# Side-chain replacements in a nanobody directed at a Holliday junction resolvase

The target was a Holliday junction resolvase from Beggiatoa, or possibly one domain of it. Enzymes of this class cleave four-way DNA junctions. The site was a largely helical surface, hydrophobic at one end and polar toward the other, bordered by loops.

Target sequence: MQRISQKIIGVPYGKTKDEIGQLLLRNWQNAIVEQTKNLPKIKGVCVLKLNFLLPADKFPARFPYGPDLEGLIGRVMDSLNSTIFSEVAGGHSCIMSLSVKKTKVPSDKEAGVWLEILTLDS

Starting nanobody, 117 residues: QVQLVESGGGLVQAGDSLRLSCAASGRTDDIRTMGWFRQAPGKERERVASIYVGNGNTDYADSVKGRFTISRDNAKRTLYLQMNTLKPEDTAVYYCAAVLLYGGAYWGQGTQVTVSS

In silico complex, binder last:
């Protein structure tokens, strides 16, 4: 059994409609790749937990409560397929259980995503 | 606290080349993405090209792919845009942009590129 716990620093993005948003989204995806490229590669099935740490402008007090979890997950998975899931057939299809939440943080300096991975014994 | 200053714009003929430069100063160690945008009269600002400082990954708008090349000199903290085979529709104010590790975007004041037919 192997456990990975890593905070990925940066302001998370899910989807964007405009050109400046695309630059920010690519910045986030590249930050994920850079911060995970040297983590151990996953070789088999695993359990994954994600806690998105969102600053106030992305997690308002009133509905709508910011970006959809689906979009946030997608950008992380796209990036992780090229790093920690790059050596397992099917990429992130090796995830047997996924837990995801959004958490409000005070500012951009605390923003990111906590990544926890537990490999199942085989 | 990042300042960006563009240069290299001007008036050229269709088919010509130009090289734009963007000098970054201030707290540049946190820059992770740089890019070029452009805005033609009466149009929205559009992305032209971007580069991730860490690994050099680039991305281009379809309209400039194969004609424009983005690059960066890490030692001089300068971003470049090599524009080849220029067309009248490339006429715009070109802006340099930088994005930091913690988010936040900085813009230059722009440089005019005019391509006459």
């Amino acid at each position: 059994m192997q456990r990975i716990s890593q905070k990925i620093i940066g302001v998370p993005y899910g989807k964007t409609k405009d050109e400046i948003g695309q630059l920010l989204l690519r910045n986030w995806q590249n930050a994920i790749v850079e911060q995970t490229k040297n983590l151990p590669k996953i070789k088999g099935v695993c359990v994954l937990k994600l806690n998105f740490l969102l600053p106030a402008d992305k997690f308002p007090a009133r509905f709508p409560y910011g970006p959809d979890l689906e979009g946030l997950i997608g950008r992380v998975m796209d990036s992780l397929n090229s790093t920690i899931f790059s050596e397992v057939a099917g990429g992130h299809s090796c995830i047997m259980s996924l837990s995801v939440k959004k958490t409000k943080v005070p500012s951009d300096k605390e923003a990111g995503v906590w990544l926890e991975i537990l490999t199942l014994d085989s | 606290q990042v300042q960006l200053v563009e240069s290299g714009g001007g008036l050229v003929q269709a088919g010509d080349s130009l090289r734009l430069s963007c000098a970054a100063s201030g707290r540049t160690d946190d820059i992770r993405t740089m890019g070029w945008f452009r805005q033609a009269p009466g149009k929205e600002r559009e992305r032209v090209a971007s580069i991730y400082v860490g690994n050099g990954n680039t991305d281009y708008a379809d309209s400039v792919k194969g004609r424009f090349t983005i690059s960066r000199d890490n030692a001089k903290r300068t971003l470049y845009l090599q524009m080849n085979t220029l067309k009248p529709e490339d006429t715009a104010v070109y802006y340099c942009a930088a994005v930091l590790l913690y988010g936040g975007a900085y813009w230059g004041q722009g440089t005019q590129v005019t391509v006459s037919s």

Residues were numbered sequentially along each chain, not by an antibody scheme. All structures and binding outcomes were computed predictions, not measurements.

Initially, the binder's framework residues F37, R47 and W107 covered target E19, I20 and L23. Binder T33 in CDR1 and V99 in CDR3 met target L23 and N27, while CDR2 faced target R26, N30 and E34. Each mutant was made from, and compared with, the best design so far, termed the incumbent.

## 1. R32E, Y52F and L101I

Binder Y52 lay against target N30 and hydrogen-bonded to E34, whereas R32 only grazed target N27, and L101 target I9 and G10. When R32E, Y52F and L101I were put into the binder, predicted affinity fell sharply. No reliable complex emerged, so the charge reversal, lost hydroxyl and altered branching could not be assessed separately.

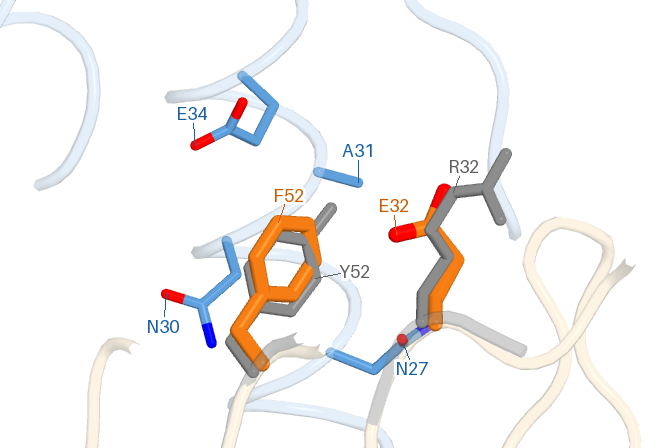
Y52F and R32E near target N27, N30, A31 and E34, with old side chains gray, new ones orange and target residues blue. In every panel, a dashed line is a polar contact in that particular model; the description keeps to bonds found in a majority of the models.

## 2. T33S

Binder T33 rested against target L23 and N27 and hydrogen-bonded to the latter. All told, the T33S mutant was predicted to bind much as before, and the incumbent stayed. Serine kept these contacts, suggesting that threonine's methyl group was dispensable.

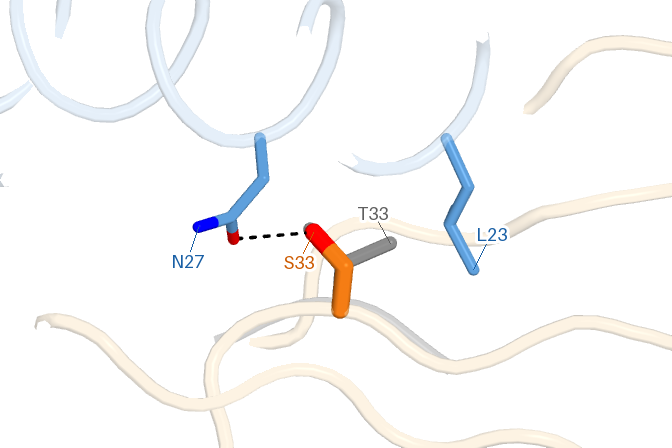
T33S beside target L23 and N27.

## 3. Y52W, N57D and L101F

Binder Y52 and N57 hydrogen-bonded to target E34 and N30, respectively, and L101 skimmed target I9. For the Y52W, N57D and L101F mutant, modelled binding deteriorated. Tryptophan met target N27 and N30 but left E34, aspartate found no stable partner, and phenylalanine leaned on target I9. The lost polar contacts may have outweighed the added hydrophobic one in this combination.

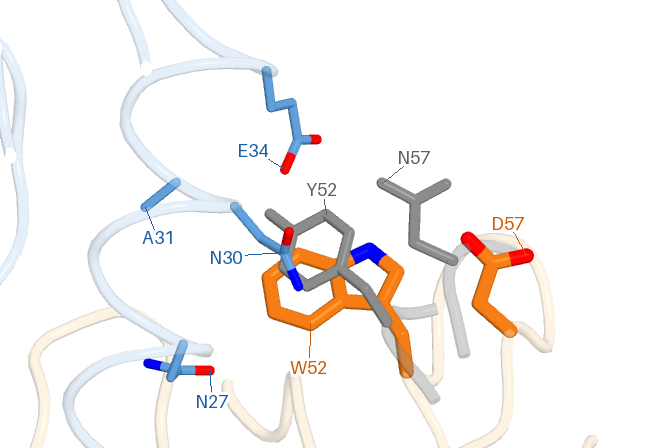
Y52W and N57D with target N27, N30, A31 and E34.

## 4. R32N, N55R and Y102G

Binder R32 and N55 lightly touched target N27 and N30, respectively, while Y102 in CDR3 lay against target K109. Together, R32N, N55R and Y102G were a large loss for predicted binding. N32 gained hydrogen bonds to target N27, but R55 approached the similarly charged target K37, and G102 only brushed target V11 and D108. Repulsion and the missing aromatic ring were plausible costs, although no replacement was isolated.

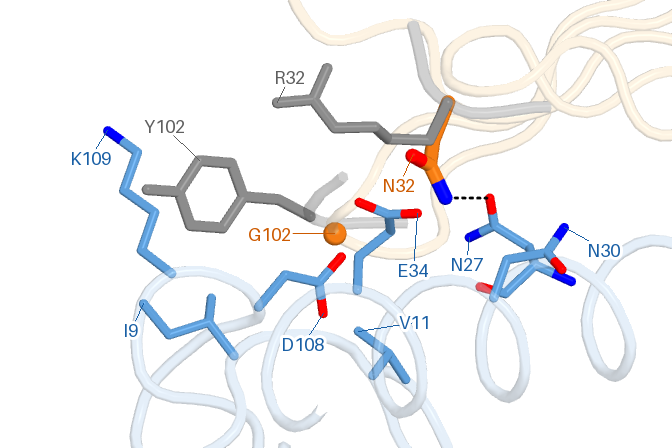
Y102G and R32N among target residues including V11, N27, D108 and K109.

## 5. L100T

Binder L100, in CDR3, hydrogen-bonded to target N27 through its backbone. When L100T was introduced, predicted affinity rose, and the mutant became the incumbent. The backbone bond persisted while contacts shifted elsewhere: binder R45 reached target E19, R47 moved toward target Q22, and V99 replaced F37 against target I20. The local contacts did not explain the gain, though a smaller, β-branched residue may have changed how the loop sat.

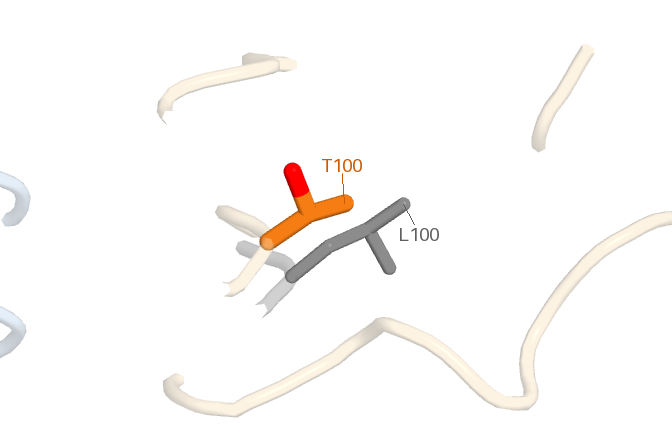
L100T, with no target residue near enough to be drawn.

## 6. S50I, V99R and Y102V

Binder S50 in CDR2 grazed target L23 and R26, V99 nestled among target I20, L23, L24 and N27, and Y102 met target D108 and K109. Overall, the S50I, V99R and Y102V mutant was predicted to bind far more weakly. It could not be placed reliably on the target. A long, charged arginine in a mostly hydrophobic patch was a likely cause, but the other replacements could have contributed.

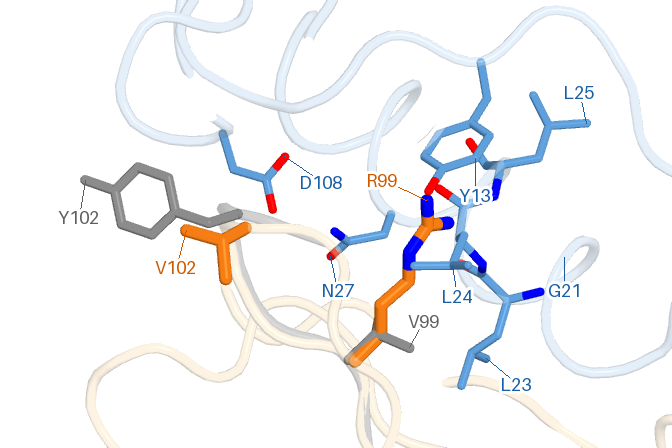
V99R and Y102V, laid onto the incumbent's pose, near target Y13, L23, L24, N27 and D108.

## 7. G54L, T100A and G104P

Binder G54 in CDR2 scarcely reached target E34, T100 held the backbone bond to target N27, and G104 in CDR3 had no steady partner. For the G54L, T100A and G104P mutant, computed binding worsened. Leucine settled against target E34, which lost its hydrogen bond to binder Y52. Alanine kept the backbone bond, and proline made no lasting contact. Altered CDR3 conformation was a possible cause, which the contacts could not establish.

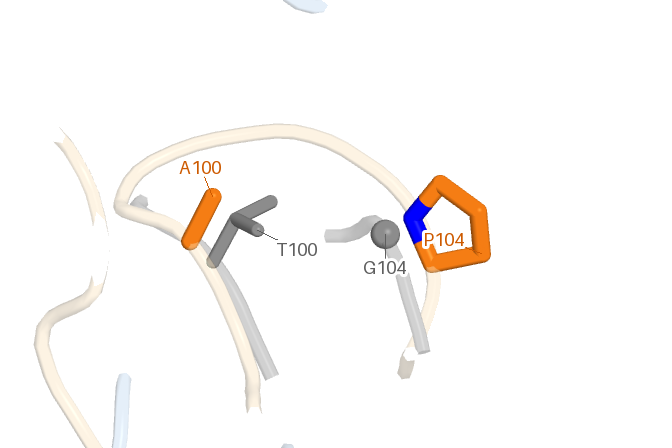
T100A and G104P, with no target residue within drawing distance.

## 8. G54L and A105L

Binder G54 again lay at the edge of target E34, and A105 in CDR3 rested on target I20. G54L with A105L was a gain for predicted binding, and both joined T100 in the incumbent. L54 contacted target E34, while L105 only skimmed target I20 and L23. Binder F37 regained target I20 and R47 formed a salt bridge with target E19, although Y52 lost its bond to target E34.

Either leucine might have supplied the benefit. Because G54L appeared in both mutants, the preceding loss more probably involved T100A or G104P.

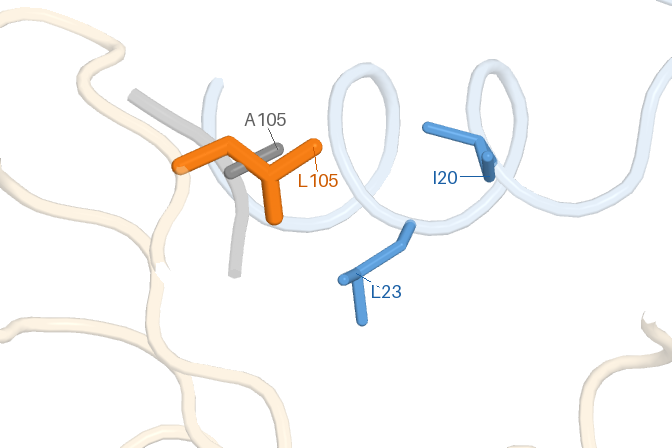
A105L beside target I20 and L23.

## 9. L101I

Binder L101 now sat against target I9. When L101I was put into the binder, predicted affinity held, and the incumbent was retained. Isoleucine made the same contact, so this hydrophobic spot appeared indifferent to branching.

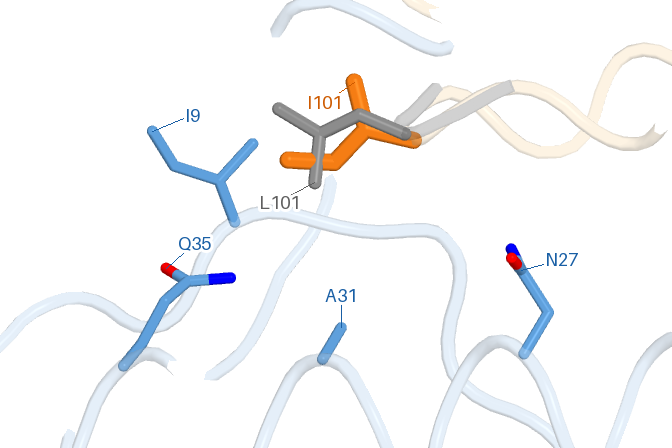
L101I with target I9, N27, A31 and Q35.

## 10. Y52L, D59N and G103Q

Binder Y52 contacted target N30, D59 formed a salt bridge with target R26, and G103 in CDR3 brushed target V11 and L24. All told, the Y52L, D59N and G103Q mutant was predicted to bind about as well and was not adopted. L52 kept the contact with target N30, and N59 still touched target R26, without the salt bridge. Q103 lay against target V11 and L24, hydrogen-bonding to the L24 backbone and to N27. These additions may have offset the lost charge pair.

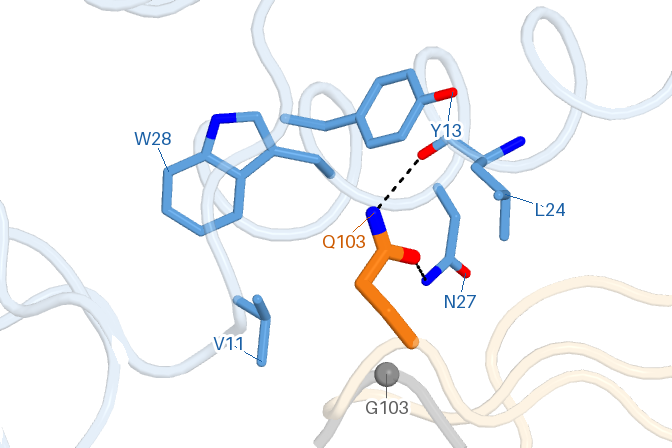
G103Q among target V11, Y13, L24, N27 and W28.

## 11. R32N

Binder R32, in CDR1, made only glancing contact with target N27. For the R32N mutant, binding was predicted to deteriorate. Asparagine nevertheless pressed against target N27 and hydrogen-bonded to it, so the contacts did not explain the decline. Arginine's charge or influence on the loop may have mattered, here and in mutants 1 and 4.

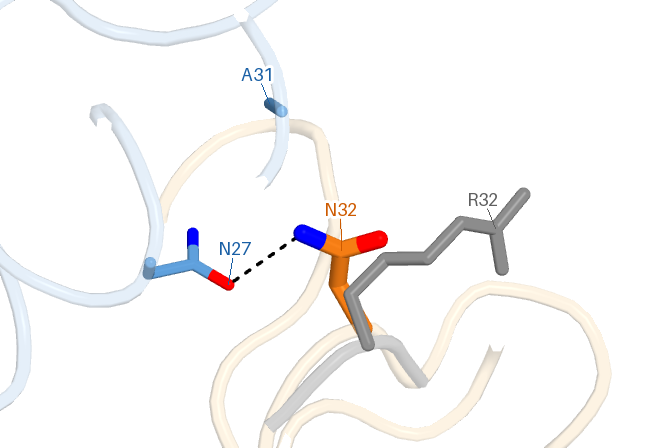
R32N near target N27 and A31.

## 12. V53L, T100S and L101I

Binder V53 in CDR2 had no stable target contact, T100 bonded to target N27, and L101 touched target I9. The combination of V53L, T100S and L101I was essentially neutral for predicted binding, leaving the incumbent in place. Contacts at all three positions were unchanged, consistent with tolerance of conservative replacements.

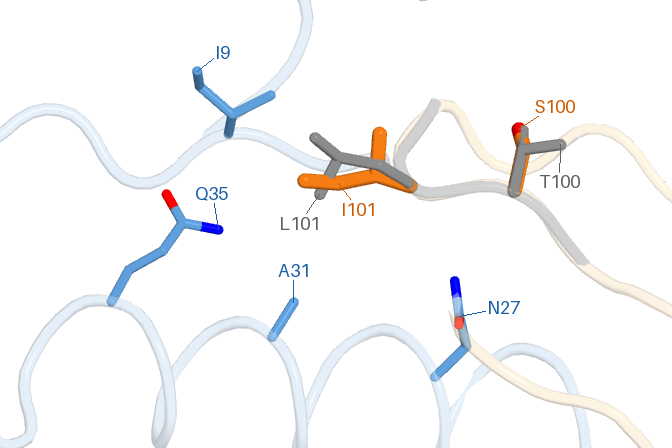
L101I and T100S with target I9, N27, A31 and Q35.

## 13. T33V and D59L

Binder T33 hydrogen-bonded to target N27, and D59 paired with target R26. When T33V and D59L were introduced, predicted affinity fell steeply. Both nonpolar side chains kept their neighbours but lost the polar bonds. Since serine had served at position 33 and asparagine had been tolerated at 59 in mutant 10, loss of polarity at either or both seemed the likely cause.

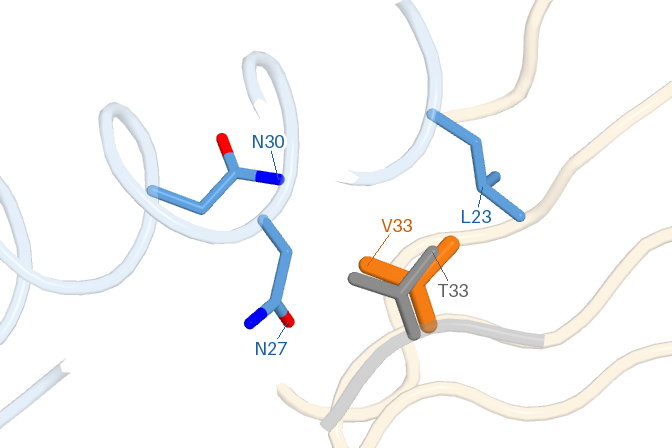
T33V beside target L23, N27 and N30.

## 14. N57D, G103S and G104D

Binder N57 by now only grazed target N30, G103 brushed target V11 and L24, and G104 lacked a steady partner. Altogether, the N57D, G103S and G104D mutant was predicted to bind more strongly and became the incumbent. D57 formed a salt bridge with target R26 and a hydrogen bond to N30, while S103 lay against target V11 and Y13. D104 paired with target K58, despite the nearby negative charge of target D108. Binder N55 and the T58 backbone added hydrogen bonds to target N30 and R26, respectively.

Charge complementarity probably helped, although no replacement could be credited alone. N57D had found no partner in mutant 3, suggesting that its contacts depended on its neighbours.

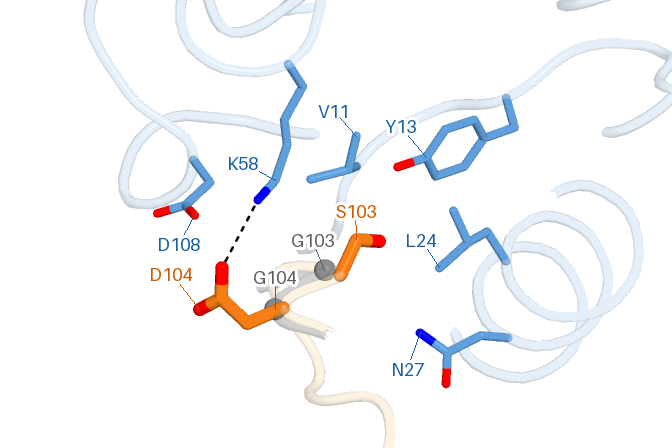
G103S and G104D with target V11, Y13, L24, N27, K58 and D108.

## 15. D57A and S103T

Binder D57 engaged target R26 and N30, and S103 touched target V11 and Y13. For the D57A and S103T mutant, modelled binding weakened. Alanine scarcely reached target N30, and threonine kept only target V11. The hydrogen bonds from binder N55 and T58 also vanished, as did the salt bridge from R47. D57 may therefore have organised a wider polar network, though S103T could have shared in the loss.

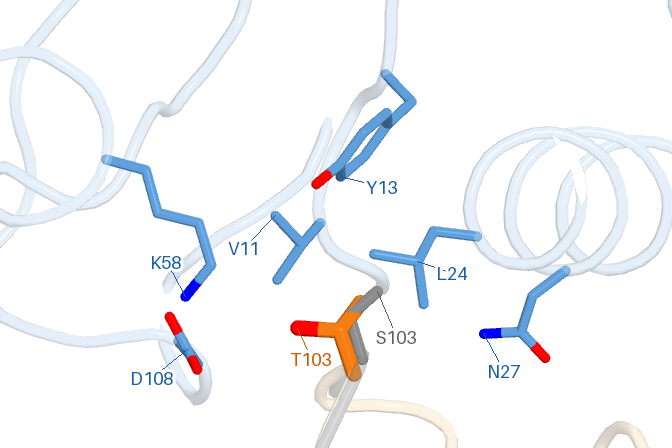
S103T among target V11, Y13, L24, N27, K58 and D108.

## 16. T33Y and S50Y

Binder T33 contacted target L23 and bonded to N27, while S50 lightly touched target L23 and R26. T33Y with S50Y was a loss for predicted binding. Both rings lay against target L23 and R26, with Y33 hydrogen-bonding to target N30 and Y50 to target R26. However, position 33 lost its bond to target N27, and binder D57 lost its salt bridge and hydrogen bond. The bulky rings apparently displaced interactions worth more than those they made.

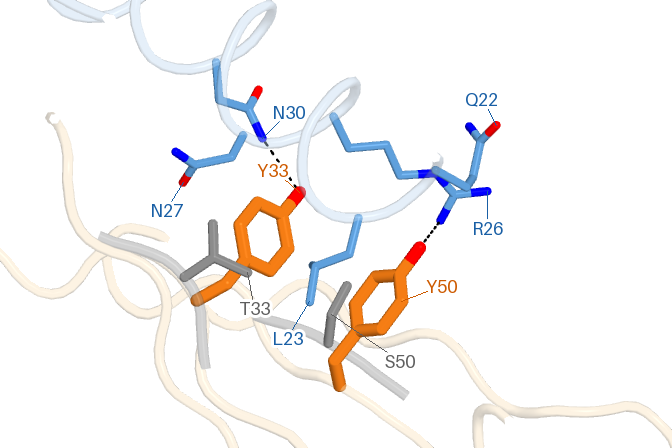
T33Y and S50Y near target Q22, L23, R26, N27 and N30.

## The final design and the preferences of the target

Mutant 14 was the best design overall and was predicted to bind far better than the starting nanobody, with a confidently modelled interface. It carried G54L, N57D, L100T, G103S, G104D and A105L.

Final sequence: QVQLVESGGGLVQAGDSLRLSCAASGRTDDIRTMGWFRQAPGKERERVASIYVLNGDTDYADSVKGRFTISRDNAKRTLYLQMNTLKPEDTAVYYCAAVTLYSDLYWGQGTQVTVSS

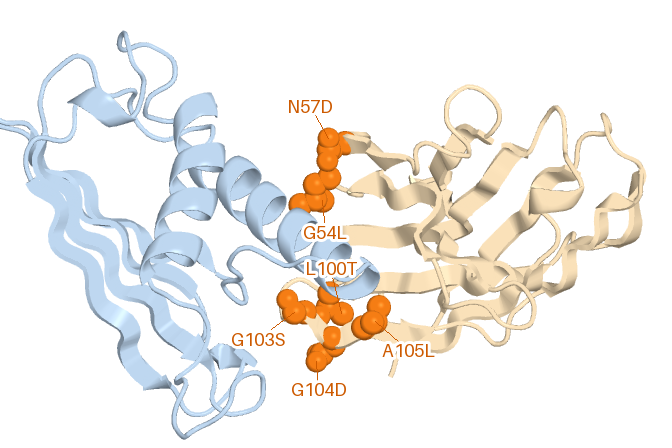
The final complex, with the target pale blue, the binder pale orange and side chains differing from the start as orange spheres.

The predictions favored a binder that covered target I20, L23 and L24 with hydrophobic F37, V99 and W107, and surrounded them with complementary charges: R47 for target E19, D57 and D59 for target R26, and D104 for target K58. Target N27 was best served by a small hydroxyl residue at binder position 33 and by the backbone at 100, where threonine or serine sufficed. Leucines at binder positions 54 and 105 were favored as a pair, leucine or isoleucine at 101 suited target I9, and serine at 103 fitted against target V11 and Y13.

The predictions disfavored replacing binder R32, despite its slight contact. On the evidence of combined replacements only, they also disfavored nonpolar residues at 33 and 59, tyrosines at 33 and 50, alanine at 57, arginine at 55 or 99, proline at 104, and loss of the ring at 102.